Mutating a nanobody against a GIY-YIG nuclease

The target is a bacterial GIY-YIG nuclease family protein: MQFWYVYILRSLKDNQFYIGSTNNVKRRLKEHQLGKTVSTSKRLPIELIYFEAHRAKLDAIRREKYFKTTKGKTTLRQVLREFLK

The starting nanobody, numbered sequentially along its chain, is: QVQLAESGGGLVQAGGSLRLSCAASGRISSYSTMGWFRQAPGKERDFVAGIRIRYNRIYYADSVKGRFTITRDNYKNTLYLQMDSLKPEDTAVYYCKGSEYDEDDPDFYQVWGQGTLVTVSS

Structure prediction before any mutation:
């Protein structure tokens, strides 16, 4: 049985989040770091700062959509409070 | 309001060295991240080197790894970029950047310096 992940990258260039979902965080992160992803290729370097694992794909997608909202980003800043300091 | 001021740019021959300085008006220990970016004519501003201050975690662009070194001096509130083995493609205006985190203001504050020109002749 496979997990589906929602993951958060932070750009050191623009200091903003990138939020995505995938079934393979390691592969997807490498793609971002190699500049193969249009949404992040001009925002390098990026670092993986957070992810959550979900048994259901649609739960991960719903969580991704939530984190992309203003309220969701506020939640992320609280979850990552010590790291973002 | 914190301000950043770069210095140390100039004209240098290929293979030469320069050290850039970025003086902060406030304590650099209060930043979440600091770093150096550069902009060549007609191009976007690109990342060069950066540091996460609290964790002392350092990042370099692939094009400068092994040639450039980012450091800081907390007593002088200054960030440095030592640039060795300079190439003509390193010619650019170099900018210092600082980012603060404020829990009461959820947007990340970013501060840029005015820039210092580095010209590397062949």
């Amino acid at each position: 049985m496979q997990f589906w992940y929602v993951y958060i990258l932070r750009s050191l260039k623009d200091n903003q989040f990138y939020i995505g979902s995938t079934n393979n965080v390691k592969r997807r992160l490498k793609e971002h770091q190699l500049g193969k992803t249009v949404s992040t290729s001009k925002r390098l370097p990026i670092e993986l700062i957070y992810f959550e694992a979900h048994r259901a794909k649609l739960d991960a997608i719903r969580r991704e959509k939530y984190f992309k909202t203003t309220k969701g980003k506020t939640t992320l800043r609280q979850v990552l409070r010590e790291f973002l300091k | 309001q914190v301000q950043l001021a770069e210095s140390g740019g100039g004209l240098v021959q290929a293979g030469g060295s320069l050290r850039l300085s970025c003086a902060a008006s406030g304590r650099i220990s209060s930043y979440s991240t600091m770093g150096w970016f550069r902009q060549a004519p007609g191009k976007e501003r690109d990342f060069v080197a950066g540091i996460r201050i609290r964790y002392n975690r350092i990042y370099y662009a692939d094009s400068v790894k092994g040639r450039f070194t980012i450091t800081r001096d907390n007593y002088k509130n200054t960030l440095y970029l030592q640039m060795d083995s300079l190439k003509p493609e390193d010619t650019a205006v170099y900018y210092c950047k600082g980012s603060e985190y404020d829990e009461d203001d959820p947007d990340f504050y970013q501060v840029w310096g005015q820039g210092t020109l580095v010209t590397v002749s062949s």

All structures and outcomes here are predictions from a computer model, not laboratory measurements.

The first candidate, F108Q, is about as likely to bind as the starting sequence, by the model. It swaps an aromatic ring in CDR3 for a polar amide, but neither version docks convincingly. The start remains the parent sequence, the best design so far, which each candidate is built on and compared with.

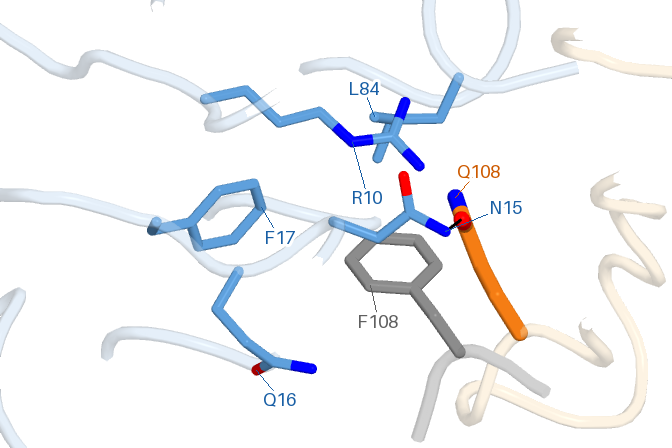
F108Q near target Arg10, Asn15 and Leu84, with the old side chain gray, the new one orange and target residues blue. These views use one predicted model apiece and draw its polar contacts as dashes; some don't hold up in repeat predictions, and the text doesn't count them.

Y101W enlarges another CDR3 ring and leaves the predicted chance of binding essentially unchanged. The placement stays uncertain, and the mutation is dropped.

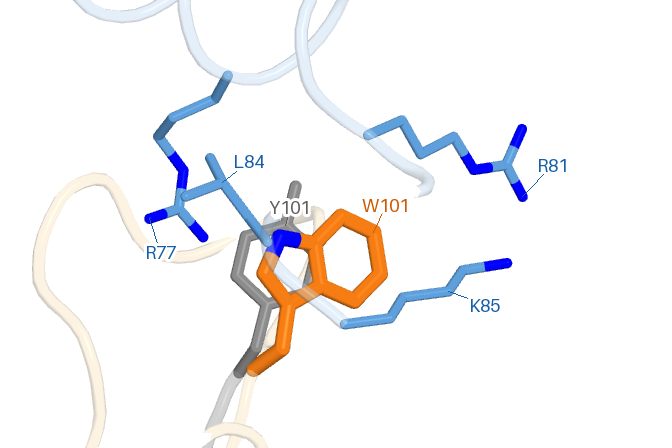
Y101W with target Arg77, Arg81, Leu84 and Lys85.

With E103D, also in CDR3, the model finds binding less likely. The acid is shorter, but without a reliable complex no contact can be blamed.

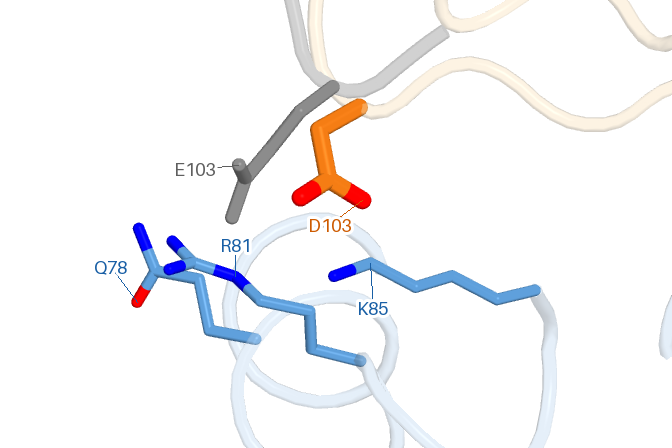
E103D with target Gln78, Arg81 and Lys85.

R52V is also predicted to be less likely to bind. It removes a positive charge from CDR2, again with no trustworthy pose to interpret.

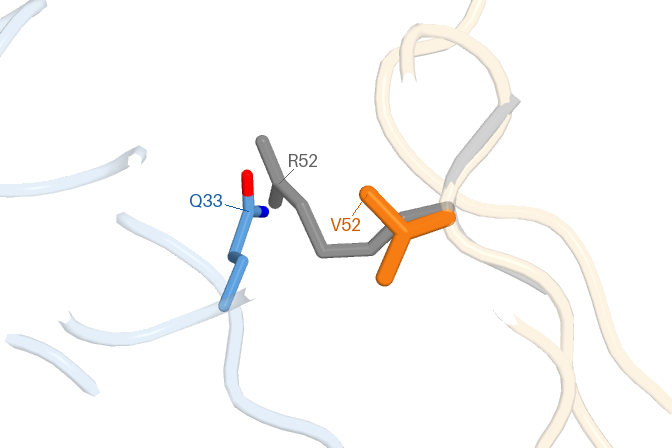
R52V near target Gln33, with the old binder overlaid on the new pose.

Combining Y59R in CDR2 with Y101F, E103D and F108P in CDR3 lowers the modelled likelihood of binding. The docking remains unsettled, and the four effects cannot be separated.

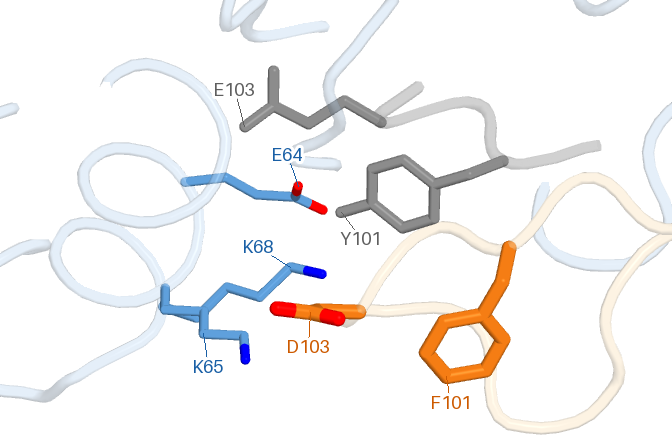
Y101F and E103D near target Glu64, Lys65 and Lys68, with the old binder overlaid on the new pose.

The next candidate carries S30D, R57K, E100R and Q110E, and is less likely to bind, by the model. Rearranging charges across the three CDRs yields no dependable interface, so the start is still the parent sequence.

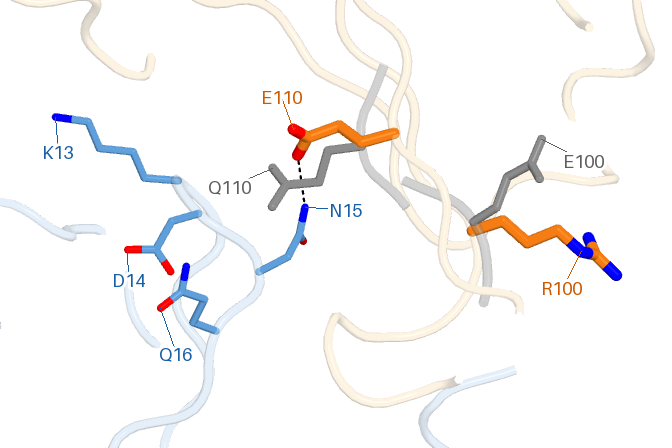
Q110E and E100R near target Lys13, Asp14, Asn15 and Gln16.

P106L makes binding far more likely in the model. The nanobody now has a well-defined pose, with Leu106 in CDR3 resting against the target's helical Arg77 and Gln78 and forming a backbone hydrogen bond with Arg77. Proline restricts backbone shape and has no amide hydrogen to donate, so removing it plausibly lets the loop fit this helix. This becomes the parent sequence.

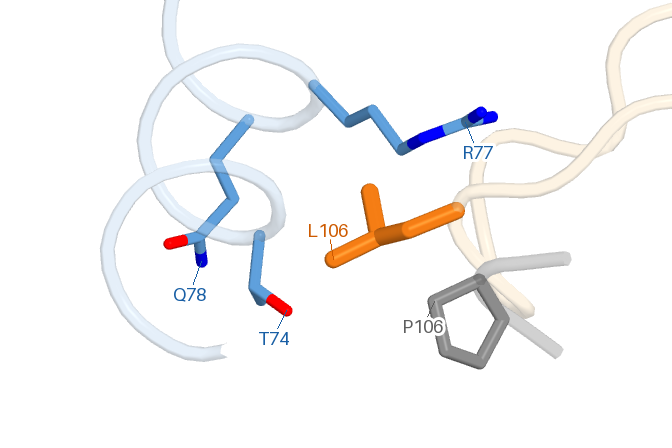
P106L with target Thr74, Arg77 and Gln78.

Together, T33I, Y59A, E103D and F108S leave the design far less likely to bind, by the model, and the defined pose is lost. In the parent sequence, Thr33 in CDR1 only grazes target Arg10 and Leu12, while Tyr59 lies against Leu12 and Pro45 and hydrogen bonds to Glu47. The binder's Glu103 forms a salt bridge with target Lys85, and its Phe108 nestles among Arg10, Asn15, Arg77 and Leu84. Removing both rings could be costly, but no mutation is isolated.

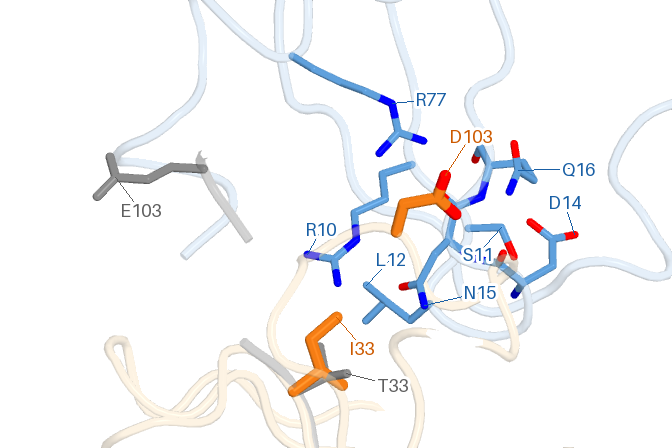
E103D and T33I overlaid on the earlier pose, near target Arg10, Leu12, Asn15 and Arg77.

For Y59G alone, the prediction is a lower likelihood of binding. Glycine loses the hydrogen bond to target Glu47 and hardly reaches Leu12 or Pro45. The binder's Phe47 gains contact with Leu12 and Lys13, but its Phe37 and Lys97 let go of Lys13, and its Arg52 loses a hydrogen bond to the Lys85 backbone while meeting Phe83. The gains apparently fall short here, and Tyr59 stays.

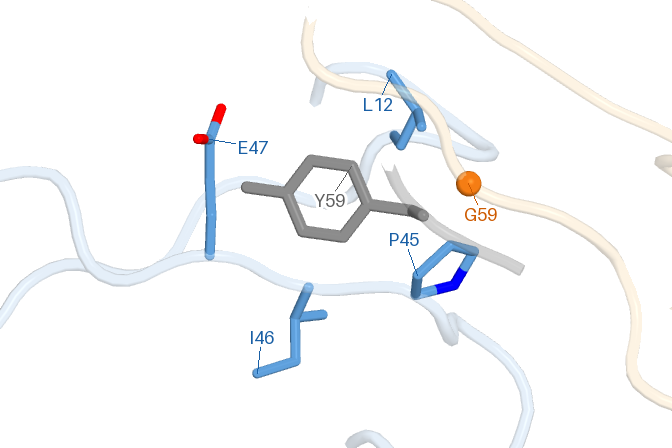
Y59G with target Leu12, Pro45 and Glu47.

S99V, in CDR3, is more likely to bind according to the model. Serine hydrogen bonds to Asn15 on a target strand, whereas valine simply sits against it. A compact, branched side chain may fill this spot better, showing that a polar target residue need not have a polar partner. Val99 joins Leu106 in the parent sequence.

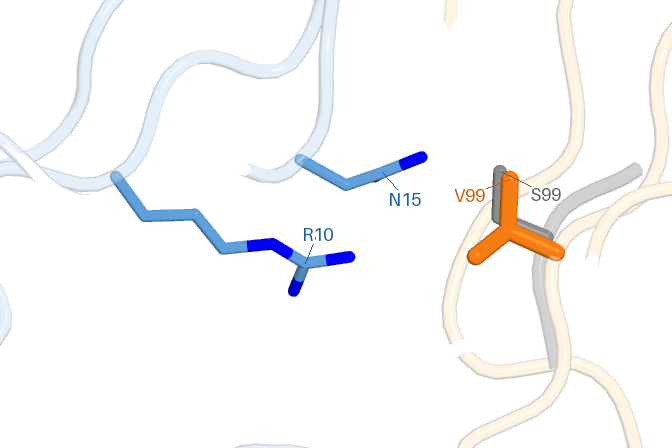
S99V with target Arg10 and Asn15.

The model rates a candidate with Y55F, V99S, Y101F and E103D less likely to bind. Phe55 in CDR2 keeps tyrosine's contact with target Phe83. Phe101 still lies among Arg77, Arg81, Leu84 and Lys85, though without the hydroxyl's hydrogen bond to the Arg77 backbone. Asp103 forms salt bridges with Arg81 and Lys85, and Ser99 regains its bond to Asn15. Undoing the valine probably contributes to the decline, though the other mutations may too.

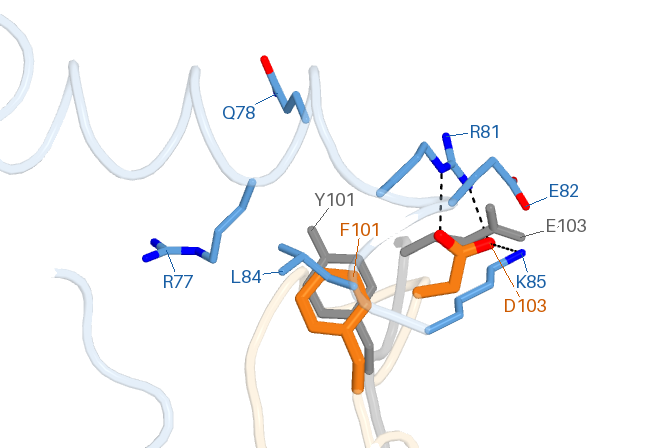
Y101F and E103D with target Arg77, Arg81, Leu84 and Lys85.

With S32G, R54I, Y59R and Y101I, predicted binding becomes far less likely, and the nanobody no longer docks reliably. In the parent sequence, Ser32 in CDR1 hydrogen bonds to target Arg10 and the Leu84 backbone, and Arg54 in CDR2 holds Glu82 through a salt bridge and a backbone hydrogen bond. Glycine and isoleucine cannot supply those side-chain bonds. Both tyrosine rings go as well, so the blame cannot be apportioned.

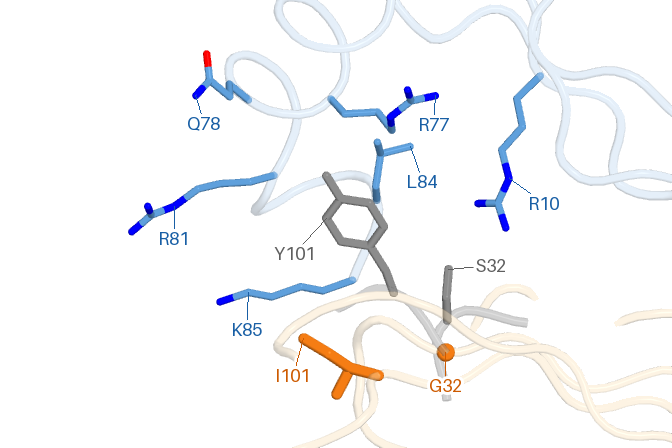
Y101I and S32G overlaid on the earlier pose, near target Arg10, Arg77, Leu84 and Lys85.

R52M by itself is far less likely to bind, by the model, and again the pose dissolves. The binder's Arg52 lies along target Leu12, forms a salt bridge with Glu47 and hydrogen bonds to the backbone of Phe83 and Lys85. Methionine is long and flexible but has neither the charge nor the hydrogen bond donors. Those bonds evidently outweigh any repulsion from nearby target Arg10.

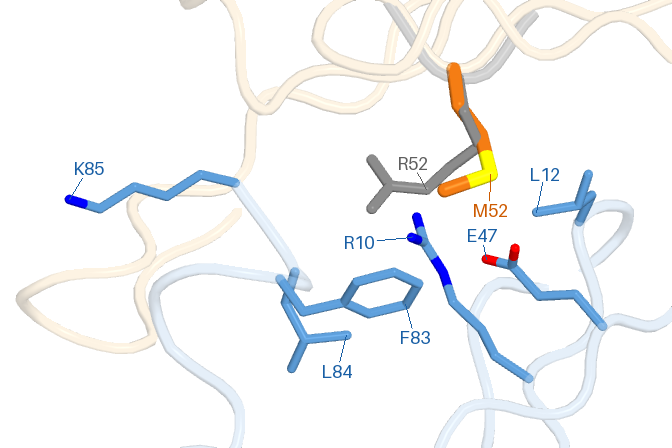
R52M overlaid on the earlier pose, with target Arg10, Leu12, Glu47, Phe83 and Lys85.

Tried again, now with Val99 present, Y59G makes little difference to the modelled likelihood of binding. Glycine once more gives up the bond to target Glu47 and most contact with Leu12 and Pro45. The binder's Phe37 and Lys97 release Lys13, and its Phe108 leaves Asn15. These contacts do not explain the tolerance, which suggests that the value of Tyr59 depends on the surrounding sequence. The parent sequence stands.

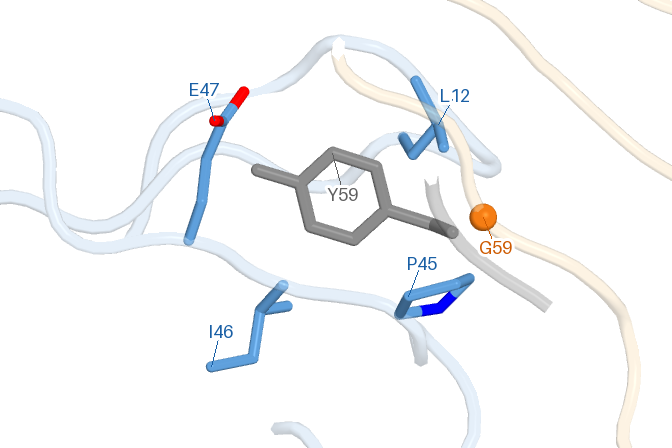
Y59G with target Leu12, Pro45, Ile46 and Glu47.

V99Y leaves the nanobody far less likely to bind in the prediction. Tyrosine still touches target Asn15, and the binder's Glu103 even gains contact with Arg81, so the contacts offer no clear cause. Perhaps the ring is too bulky for a spot that accepts serine and prefers valine.

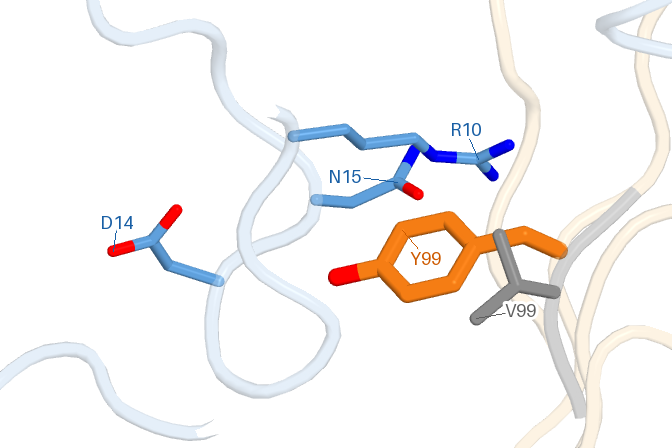
V99Y with target Arg10, Asp14 and Asn15.

A candidate combining Y55W, Y59G, Y101F and D105T is more likely to bind, by the model. Trp55 keeps the contact with target Phe83 and adds a hydrogen bond to its backbone, something the indole NH can donate. Phe101 keeps its neighbours but loses the bond to Arg77, Gly59 scarcely meets the target, and position 105 in CDR3 has no lasting contact before or after.

Around them, the binder's Phe47 gains target Leu12, and its Arg52 meets Arg10 and trades a backbone bond at Phe83 for one at Ser11. Its Ser32 loses the bond to Arg10, and its Phe37 leaves Lys13. Trp55 is a plausible contributor, but the gain belongs to the set, and all four enter the parent sequence.

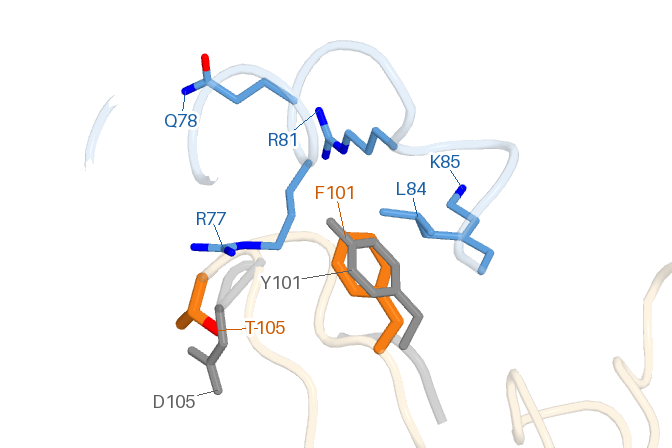
Y101F and D105T with target Arg77, Gln78, Arg81, Leu84 and Lys85.

L106T is about as likely to bind as the parent sequence, the model finds. Threonine retains both the contact with target Arg77 and Gln78 and the backbone hydrogen bond. This supports the inference that the earlier gain comes more from removing proline than from leucine's hydrophobicity. Leu106 is kept.

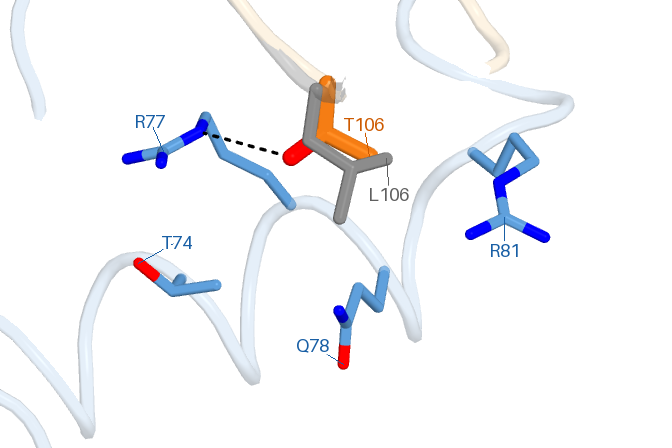
L106T with target Thr74, Arg77, Gln78 and Arg81.

The best design overall carries Y55W, Y59G, S99V, Y101F, D105T and P106L. By the model, it is far more likely to bind than the start and has a confidently predicted interface.

Its sequence is: QVQLAESGGGLVQAGGSLRLSCAASGRISSYSTMGWFRQAPGKERDFVAGIRIRWNRIGYADSVKGRFTITRDNYKNTLYLQMDSLKPEDTAVYYCKGVEFDEDTLDFYQVWGQGTLVTVSS

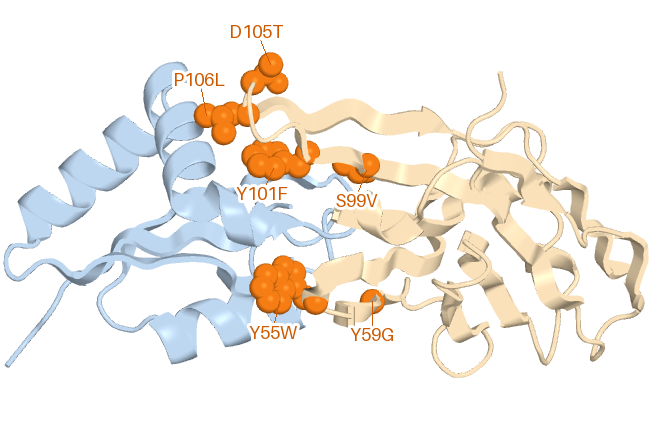
The final complex, with the target pale blue, the binder pale orange and side chains that differ from the start as orange spheres.

The predictions favor a binder that spans the target's C-terminal helical region and the neighbouring strands and loops. The clearest single-mutation evidence supports a non-proline residue at binder position 106 to bond with target Arg77, arginine at 52 to pair with Glu47 and nearby backbone, and a compact valine at 99 beside Asn15.

Other preferences rest mainly on the modelled contacts. Aromatic rings suit binder position 55 against target Phe83, positions 101 and 108 around Arg77 and Leu84, and framework position 47 against Leu12, Lys13 and Pro45. Charges are complementary: binder Arg54 meets target Glu82, Arg57 meets Glu47, Asp46 meets Lys13, and Glu103 meets Arg81 and Lys85. The binder's Ser32 adds a hydrogen bond to the Leu84 backbone. Position 59 can do without a side chain in some settings. The predictions disfavor proline at 106, a bulky ring at 99, an uncharged replacement for Arg52, and stripping several contacting side chains at once.